Target: Nudix hydrolase domain-containing protein from unclassified Betaproteobacteria.

Target sequence: MTLDETMGNAGNFRGGASPAPLSIDSVRDRVRGYSYRPTAADDGALSAAVLVPLYQLGSELHVILTKRTMLVTMQQGHISFPGGGREPGDQDLLATALREGFEEIGLDPRRVEIFGRIDDFWTRNGQILVAGFVGLIDPLASPYPWRPAETEVAEILEVPVRHFLDPLNLTVAEPRQVNGRLSPNETFLFREHRVFGATARALRNLLNIAFAEV

Starting minibinder: ELSEEERKRGERLINEFIKALIPLLKQGEITPNQFLQYLKAFIRQYPKYEELLKPIFLMYKPYIEKAGKYARR

Predicted structure:
Amino acid sequence: MTLDETMGNAGNFRGGASPAPLSIDSVRDRVRGYSYRPTAADDGALSAAVLVPLYQLGSELHVILTKRTMLVTMQQGHISFPGGGREPGDQDLLATALREGFEEIGLDPRRVEIFGRIDDFWTRNGQILVAGFVGLIDPLASPYPWRPAETEVAEILEVPVRHFLDPLNLTVAEPRQVNGRLSPNETFLFREHRVFGATARALRNLLNIAFAEV
Amino acid sequence: ELSEEERKRGERLINEFIKALIPLLKQGEITPNQFLQYLKAFIRQYPKYEELLKPIFLMYKPYIEKAGKYARR
């Protein structure tokens, strides 16, 4: 008997991700109903934004991540959500997220329905506070004709959300302090890629919100 | 198959990891389902202790469910 069968037979923890595809309507409702946890900082301390793009491809809901090129000066080869720092022309952090999505992967803002937030999160050892905006790419635009920015993006990852729910795609170490708060110490795995640090914490938060009953 | 010494080491290892995760449940950083996912991922690093996991998890199950319930207060 496998551990999964044993733990499933043990009760409440059998719920959650099923073989059936995840419902876009369910995820939208959960994210819309989520009261995200802001930091103690005011809006002026938020200096960056990411887009958390959900994407229906075939029968599975996917999340879009990027791998940074080795040509960038910071976070070379790291996996992250599309995003970046606020610029003077951005009216707000949502505008930042949408501009960066267009610039980095060619995602047309008119093709994205934004329906909520994940918790604010720190990156770069507590130096940058990031707002995350969850959106759905227009299903009628699937498969989407990505345009990766060659100098910034080495690869666009279309990852089934279900993939990150499988313990085989996860490693964990002892919890640690992150900005004065105890945090899981997880790395998510997809093919040869490792998703760790701030991106992993943001991804965990998305999974928590979208699959609270999984 | 485990010697008494190996069994004690495996039990301590699993108990310590579970106890390290419980505050995360209480803080709302992980859900009960994520707790289970992380525990399964952890035990894969120690396959010879896998048989010890179920009895220990069942002892903690009520506390895990209670901790997850109160995380949002």
């Amino acid at each position: 008997m496998t551990l999964d069968e044993t733990m499933g037979n043990a009760g409440n923890f059998r719920g959650g991700a099923s073989p059936a595809p995840l419902s876009i309507d369910s995820v939208r409702d959960r994210v819309r109903g989520y009261s995200y946890r802001p930091t103690a900082a005011d809006d002026g301390a938020l200096s960056a934004a990411v887009l958390v793009p959900l994407y229906q491809l075939g029968s599975e809901l996917h999340v879009i991540l990027t791998k940074r090129t080795m040509l960038v000066t910071m976070q070379q080869g790291h996996i992250s959500f599309p995003g970046g720092g606020r610029e003077p022309g951005d009216q707000d952090l949502l505008a930042t997220a949408l501009r960066e999505g267009f610039e980095e992967i060619g995602l047309d803002p008119r093709r994205v329905e934004i329906f909520g937030r994940i918790d604010d999160f720190w990156t770069r050892n507590g130096q940058i506070l990031v707002a995350g905006f969850v959106g759905l790419i227009d299903p009628l635009a699937s498969p989407y004709p990505w345009r990766p920015a060659e100098t910034e993006v080495a690869e666009i990852l279309e990852v089934p959300v279900r993939h990150f729910l499988d313990p085989l795609n996860l490693t964990v170490a002892e919890p640690r302090q992150v900005n004065g708060r105890l945090s899981p110490n997880e790395t998510f795995l997809f093919r040869e890629h490792r998703v760790f640090g701030a991106t992993a914490r943001a991804l965990r938060n998305l999974l928590n919100i979208a699959f609270a009953e999984v | 198959e485990l010697s008494e010494e190996e069994r004690k080491r495996g039990e301590r290892l699993i108990n310590e990891f579970i106890k390290a995760l419980i505050p995360l449940l209480k803080q709302g950083e992980i859900t009960p389902n994520q707790f289970l996912q992380y525990l399964k991922a952890f035990i894969r690093q120690y396959p010879k202790y896998e048989e010890l996991l179920k009895p220990i998890f069942l002892m903690y199950k009520p506390y895990i469910e209670k901790a997850g319930k109160y995380a949002r207060r």

All structures here are models of the target with the binder, and every binding outcome is a prediction drawn from them, not a measurement.

## Step 1: positions 29 and 39

Mutating the binder's glutamate 29 to glutamine and leucine 39 to phenylalanine made predicted affinity far lower. Glu29, in a loop, had formed salt bridges with the target's Arg37, Arg181 and Arg204, while Leu39 only grazed target Met7. The variant could not be placed reliably. Losing the negative charge was a plausible cause, though the mutations were not separated.

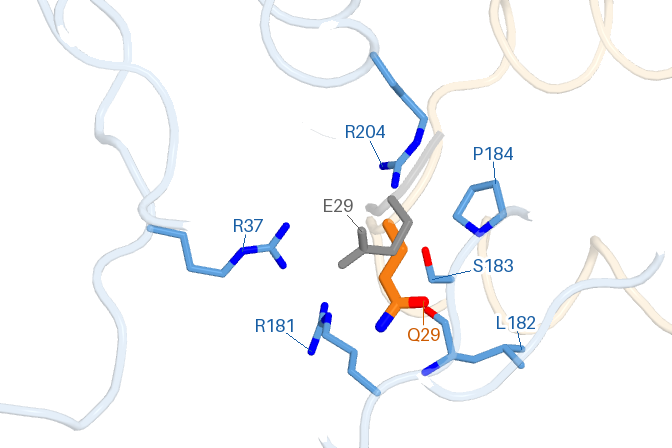
Glutamate 29 to glutamine, overlaid on the earlier pose near target Arg37, Arg181 and Arg204, with the old side chain gray, the new one orange and target residues blue. Dashes in these pictures mark polar contacts in a single prediction; the text counts only contacts that most of the models share.

## Step 2: positions 40, 57 and 61

With lysine 40 to valine, phenylalanine 57 to valine and lysine 61 to asparagine, the ranking was about unchanged. The pose shifted, and Val40 kept target Met7 but lost the salt bridge to Asp4. Positions 57 and 61, in helix 3, let go of target Phe13, suggesting these contacts were dispensable. The starting sequence remained the working design.

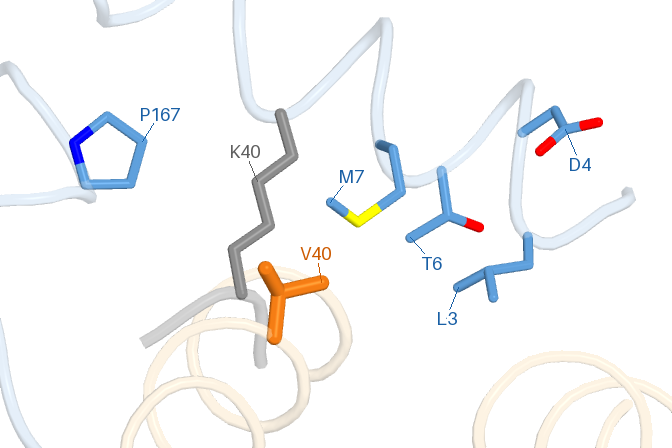
Lysine 40 to valine near target Asp4, Met7 and Pro167.

## Step 3: positions 23, 31 and 34

Proline 23 to glutamate, threonine 31 to asparagine and glutamine 34 to leucine ranked far higher and became the working design. In helix 2, Leu34 traded a hydrogen bond to the target's Arg204 backbone for packing against Leu207 and Asn208. Asn31 hydrogen-bonded through its backbone to target Asn208 and packed against Ala212, while Glu23 left Leu182 and only brushed Arg181.

The pose shifted, bringing helix 1 against target Glu174. Burying a nonpolar side chain at 34 may have helped, but the credit belonged to the whole set.

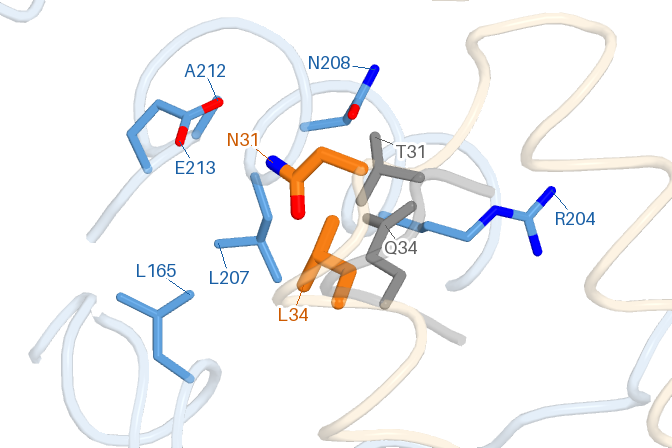
Glutamine 34 to leucine and threonine 31 to asparagine beside target Leu207, Asn208 and Ala212.

## Step 4: positions 16 and 28

Predicted affinity held level after glutamate 16 to methionine and glycine 28 to glutamate. Met16 kept target Pro175 and removed a like-charge approach to Glu174, and Glu28 added a salt bridge to target Arg37. Both looked favorable, so the contacts did not explain the flat result. Neither was kept.

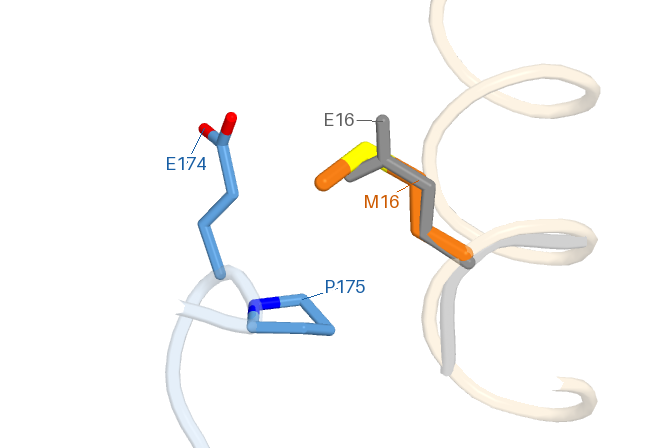
Glutamate 16 to methionine beside target Glu174 and Pro175.

## Step 5: positions 24, 31 and 57

Leucine 24 to glutamine, asparagine 31 to aspartate and phenylalanine 57 to threonine left the binder far less likely to bind, by the model. Gln24 still met target Pro184 but hydrogen-bonded to Arg204 instead of packing against it. Asp31 kept its predecessor's contacts, and Thr57 lost target Met7. Since shrinking 57 had been tolerated earlier, the polar group at 24 or the charge at 31 seemed likelier causes.

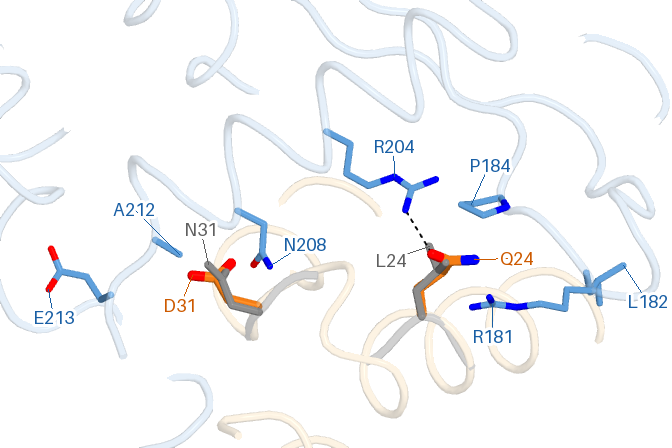
Leucine 24 to glutamine and asparagine 31 to aspartate near target Pro184, Arg204 and Asn208.

## Step 6: positions 24 and 29

The pairing of leucine 24 to serine with glutamate 29 to tyrosine ranked worse. Ser24 scarcely reached target Pro184 and Arg204, where leucine had packed. Tyr29 lay against target Arg37 but could form no salt bridges. Either loss could have accounted for the decline.

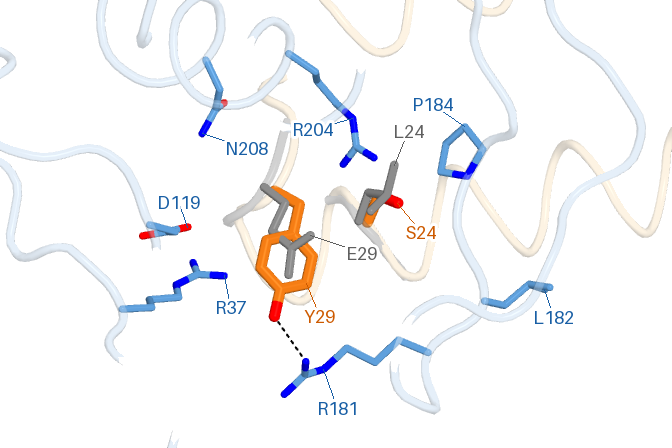
Glutamate 29 to tyrosine and leucine 24 to serine among target Arg37, Arg181, Pro184 and Arg204.

## Step 7: positions 17, 20 and 54

Phenylalanine 17 to isoleucine, alanine 20 to tyrosine and lysine 54 to methionine lowered predicted affinity. Ile17 lost target Val172 and Pro184, whereas Tyr20 added hydrogen bonds to the backbone of Leu182 and Ser183. Met54 exchanged a hydrogen bond to target Met1 for packing on Leu3. The binder's Glu16, Leu21 and Leu24 also lost contacts, so the bulky tyrosine may have unseated helix 1.

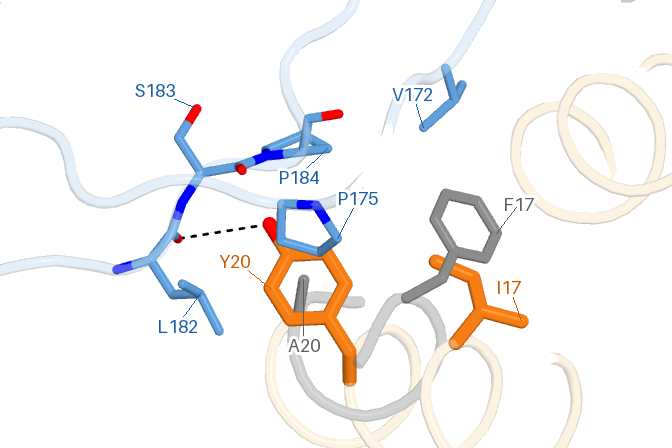
Alanine 20 to tyrosine and phenylalanine 17 to isoleucine facing target Val172, Leu182 and Pro184.

## Step 8: positions 16, 36 and 57

Glutamate 16 to leucine, leucine 36 to phenylalanine and phenylalanine 57 to tyrosine ranked about the same and were set aside. Each preserved its packing on the target: Leu16 with Pro175, Phe36 with Met7, and Tyr57 with Thr6 and Met7. Removing the charge near target Glu174 again brought no evident benefit.

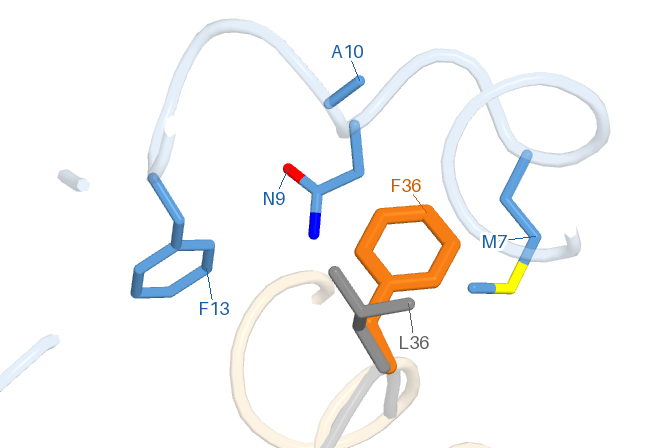
Leucine 36 to phenylalanine near target Met7, Ala10 and Phe13.

## Step 9: positions 42 and 44

The design ranked far lower with phenylalanine 42 to alanine and arginine 44 to proline. Ala42 hardly reached target Val172, and Pro44 lost arginine's hydrogen bonds to the backbone of target Pro167, Leu168 and Leu170. The pose shifted. Proline lacks the amide hydrogen a helix relies on, so it may also have distorted helix 2.

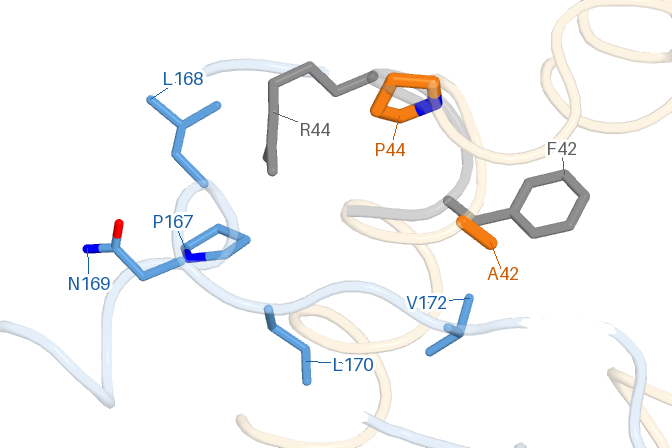
Arginine 44 to proline and phenylalanine 42 to alanine beside target Pro167, Leu168 and Val172.

## Step 10: positions 17, 34 and 54

After phenylalanine 17 to tyrosine, leucine 34 to tyrosine and lysine 54 to asparagine, predicted affinity was much lower. On the target, Tyr17 added Pro175 and the binder's Tyr34 added Leu165 and a hydrogen bond to the Leu207 backbone, while Asn54 lost Thr2 and Thr6. However, the binder's Gln37 came away from target Phe164 and Leu165, hinting that the ring at 34 crowded its neighbor.

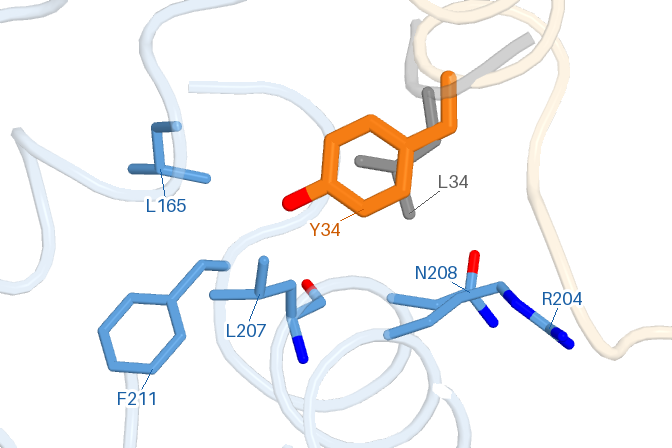
Leucine 34 to tyrosine against target Leu165, Leu207 and Asn208.

## Step 11: positions 20 and 34

By the model, alanine 20 to glutamine with leucine 34 to tyrosine was far less likely to bind. No dependable pose emerged. Ala20 had sat against target Leu182, Ser183 and Pro184, and Leu34 against Leu207 and Asn208. Both mutations added bulk where space was probably limited.

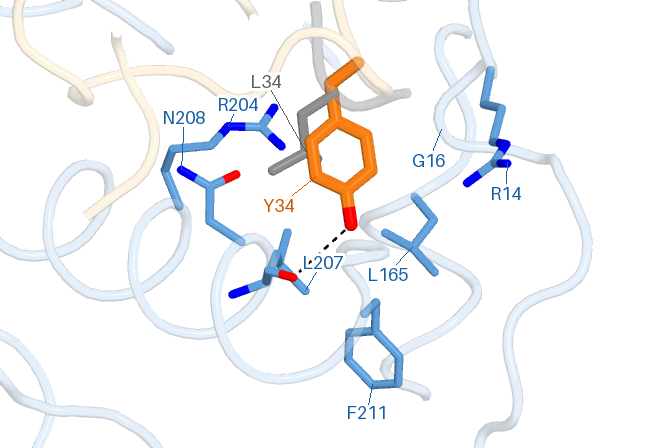
Leucine 34 to tyrosine near target Leu165, Leu207 and Asn208.

## Step 12: positions 34 and 45

Leucine 34 to isoleucine and glutamine 45 to leucine ranked much worse. Ile34 made only glancing contact with target Leu207 and Asn208, perhaps because it branches closer to the backbone than leucine. Leu45 packed on target Thr171 and Val172 but could not retain the hydrogen bond to the Val172 backbone. Either shape at 34 or polarity at 45 could have mattered.

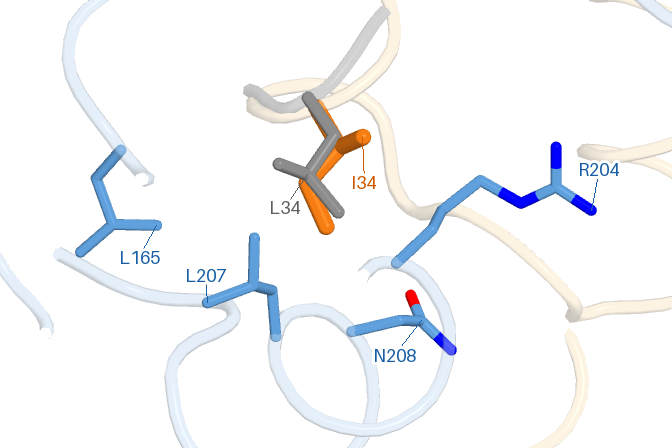
Leucine 34 to isoleucine facing target Leu207 and Asn208.

## Step 13: positions 33, 44 and 45

Asparagine 33 to tyrosine, arginine 44 to tyrosine and glutamine 45 to tyrosine sharply lowered predicted affinity. The binder took a different pose, with none of the tyrosines in stable contact. Asn33 had contributed little, but Arg44 and Gln45 had hydrogen-bonded to the target backbone between Pro167 and Val172, where the rings may not have fitted.

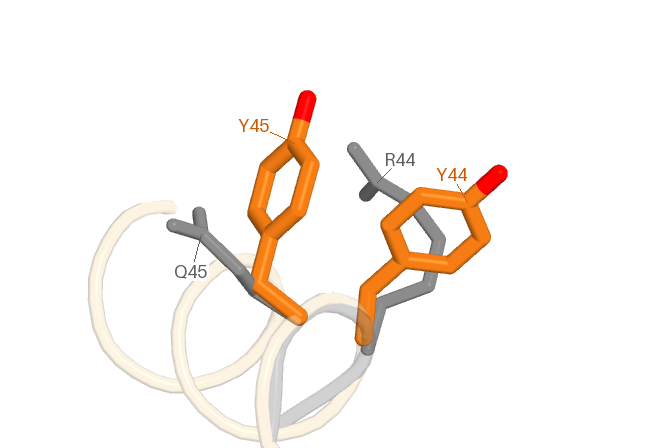
Arginine 44 to tyrosine and glutamine 45 to tyrosine, with the old binder overlaid on the new pose and no target residue near enough to draw.

## Step 14: positions 27, 29 and 61

A far lower ranking followed glutamine 27 to lysine, glutamate 29 to serine and lysine 61 to tryptophan. Ser29 replaced the salt bridges with a hydrogen bond to target Arg37, and Lys27 brought positive charge close to target Arg181. Trp61 found no lasting partner. The arginine cluster likely disfavored this more positive surface.

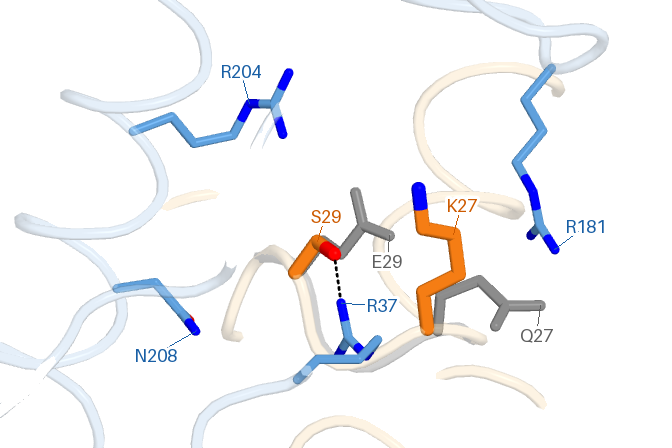
Glutamate 29 to serine and glutamine 27 to lysine near target Arg37, Arg181 and Arg204.

## Step 15: positions 40 and 60

Lysine 40 to arginine and tyrosine 60 to serine left predicted affinity essentially unchanged and were not adopted. Arg40 kept target Pro167 and gained a salt bridge to Asp4, a pairing that had also seemed unimportant in step 2. Position 60 had no consistent target contact before or after.

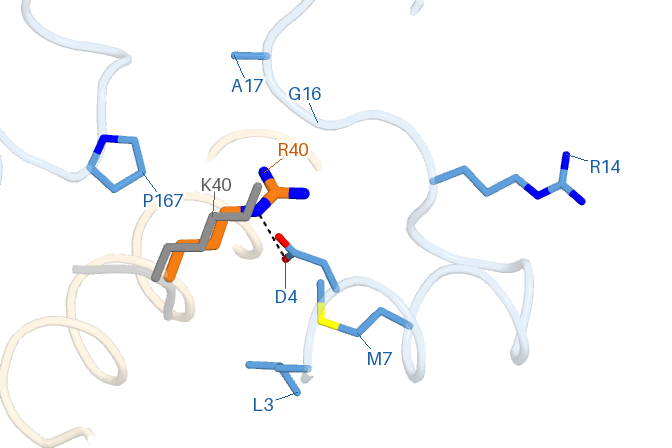
Lysine 40 to arginine beside target Asp4 and Pro167.

## Step 16: positions 33 and 37

With asparagine 33 to leucine and glutamine 37 to leucine, predicted affinity was higher, and this became the working design. Asn33 had only skimmed the target, but Leu33 packed against its Leu165 and Phe211. Leu37 gave up a hydrogen bond to the target's Phe164 backbone and lay against Leu165, Asp166, Pro167 and Leu170. Together they probably covered this largely hydrophobic patch better than the amides had, even as the binder's Arg44 lost hydrogen bonds.

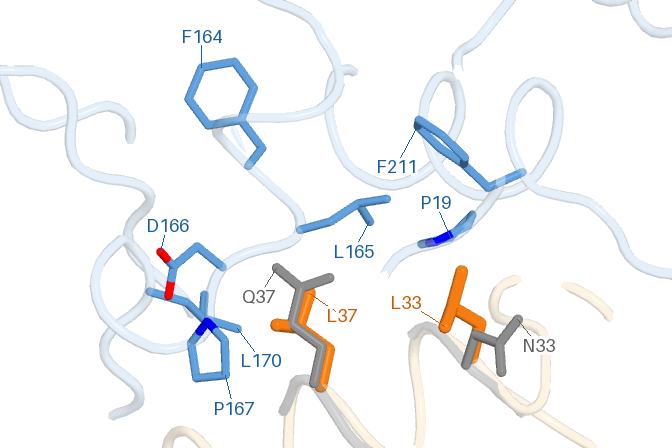
Glutamine 37 to leucine and asparagine 33 to leucine against target Leu165, Pro167, Leu170 and Phe211.

## Step 17: positions 39 and 44

Leucine 39 to alanine and arginine 44 to asparagine ranked level with the working design and were not kept. Ala39 nearly lost target Met7, and Asn44 kept Leu168 but not Pro167. Arginine thus appeared unnecessary here, so the earlier declines with proline and tyrosine may have reflected their shapes or the accompanying mutations.

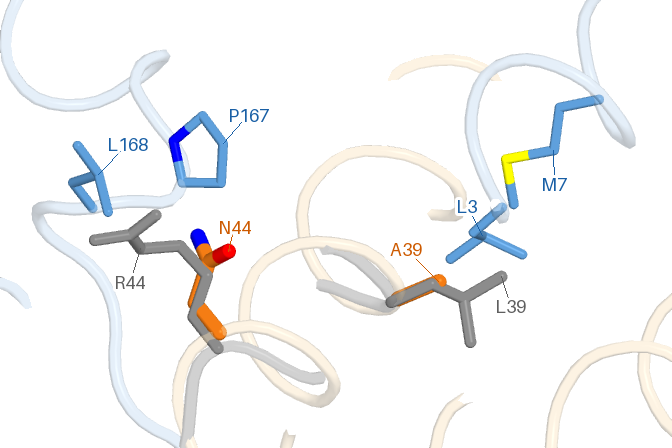
Arginine 44 to asparagine and leucine 39 to alanine near target Met7, Pro167 and Leu168.

## The final design

The best design came from step 16, combining Glu23, Asn31 and Leu34 from step 3 with Leu33 and Leu37. It ranked far higher than the start, and its interface was modeled with confidence.

Final sequence: ELSEEERKRGERLINEFIKALIELLKQGEINPLLFLLYLKAFIRQYPKYEELLKPIFLMYKPYIEKAGKYARR

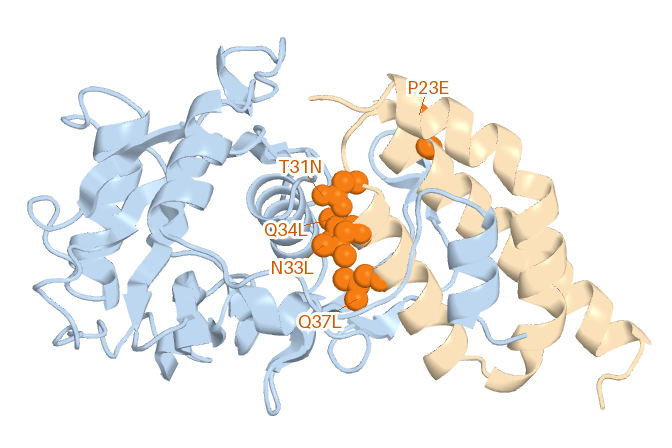
The final complex, with the target pale blue, the binder pale orange and side chains that differ from the start as orange spheres.

## What the predictions favored

Every step combined mutations, so individual preferences remained inferences. The predictions favored leucines at binder positions 33, 34 and 37, covering the target's Leu165, Pro167, Leu170, Leu207 and Phe211, with Asn31 hydrogen-bonding to Asn208 alongside. They also favored a negative charge at 29, facing target Arg37, Arg181 and Arg204; every variant without it ranked lower.

Around target Val172 and Pro184, the preferred binder side chains were an aromatic Phe17 and Phe42, a small Ala20, a nonpolar Leu24 and a Gln45 able to bond to the target backbone. Positions 16, 28, 36, 39, 40, 57, 60 and 61 each accepted at least some change.

The choices to avoid, by the model, were tyrosine or isoleucine at 34, bulk at 20, polar residues at 24, positive charge at 27, proline at 44, and tyrosines across 33, 44 and 45. Added salt bridges did not raise predicted affinity in the variants tried, whereas both gains included replacing an amide side chain with leucine against hydrophobic target surface.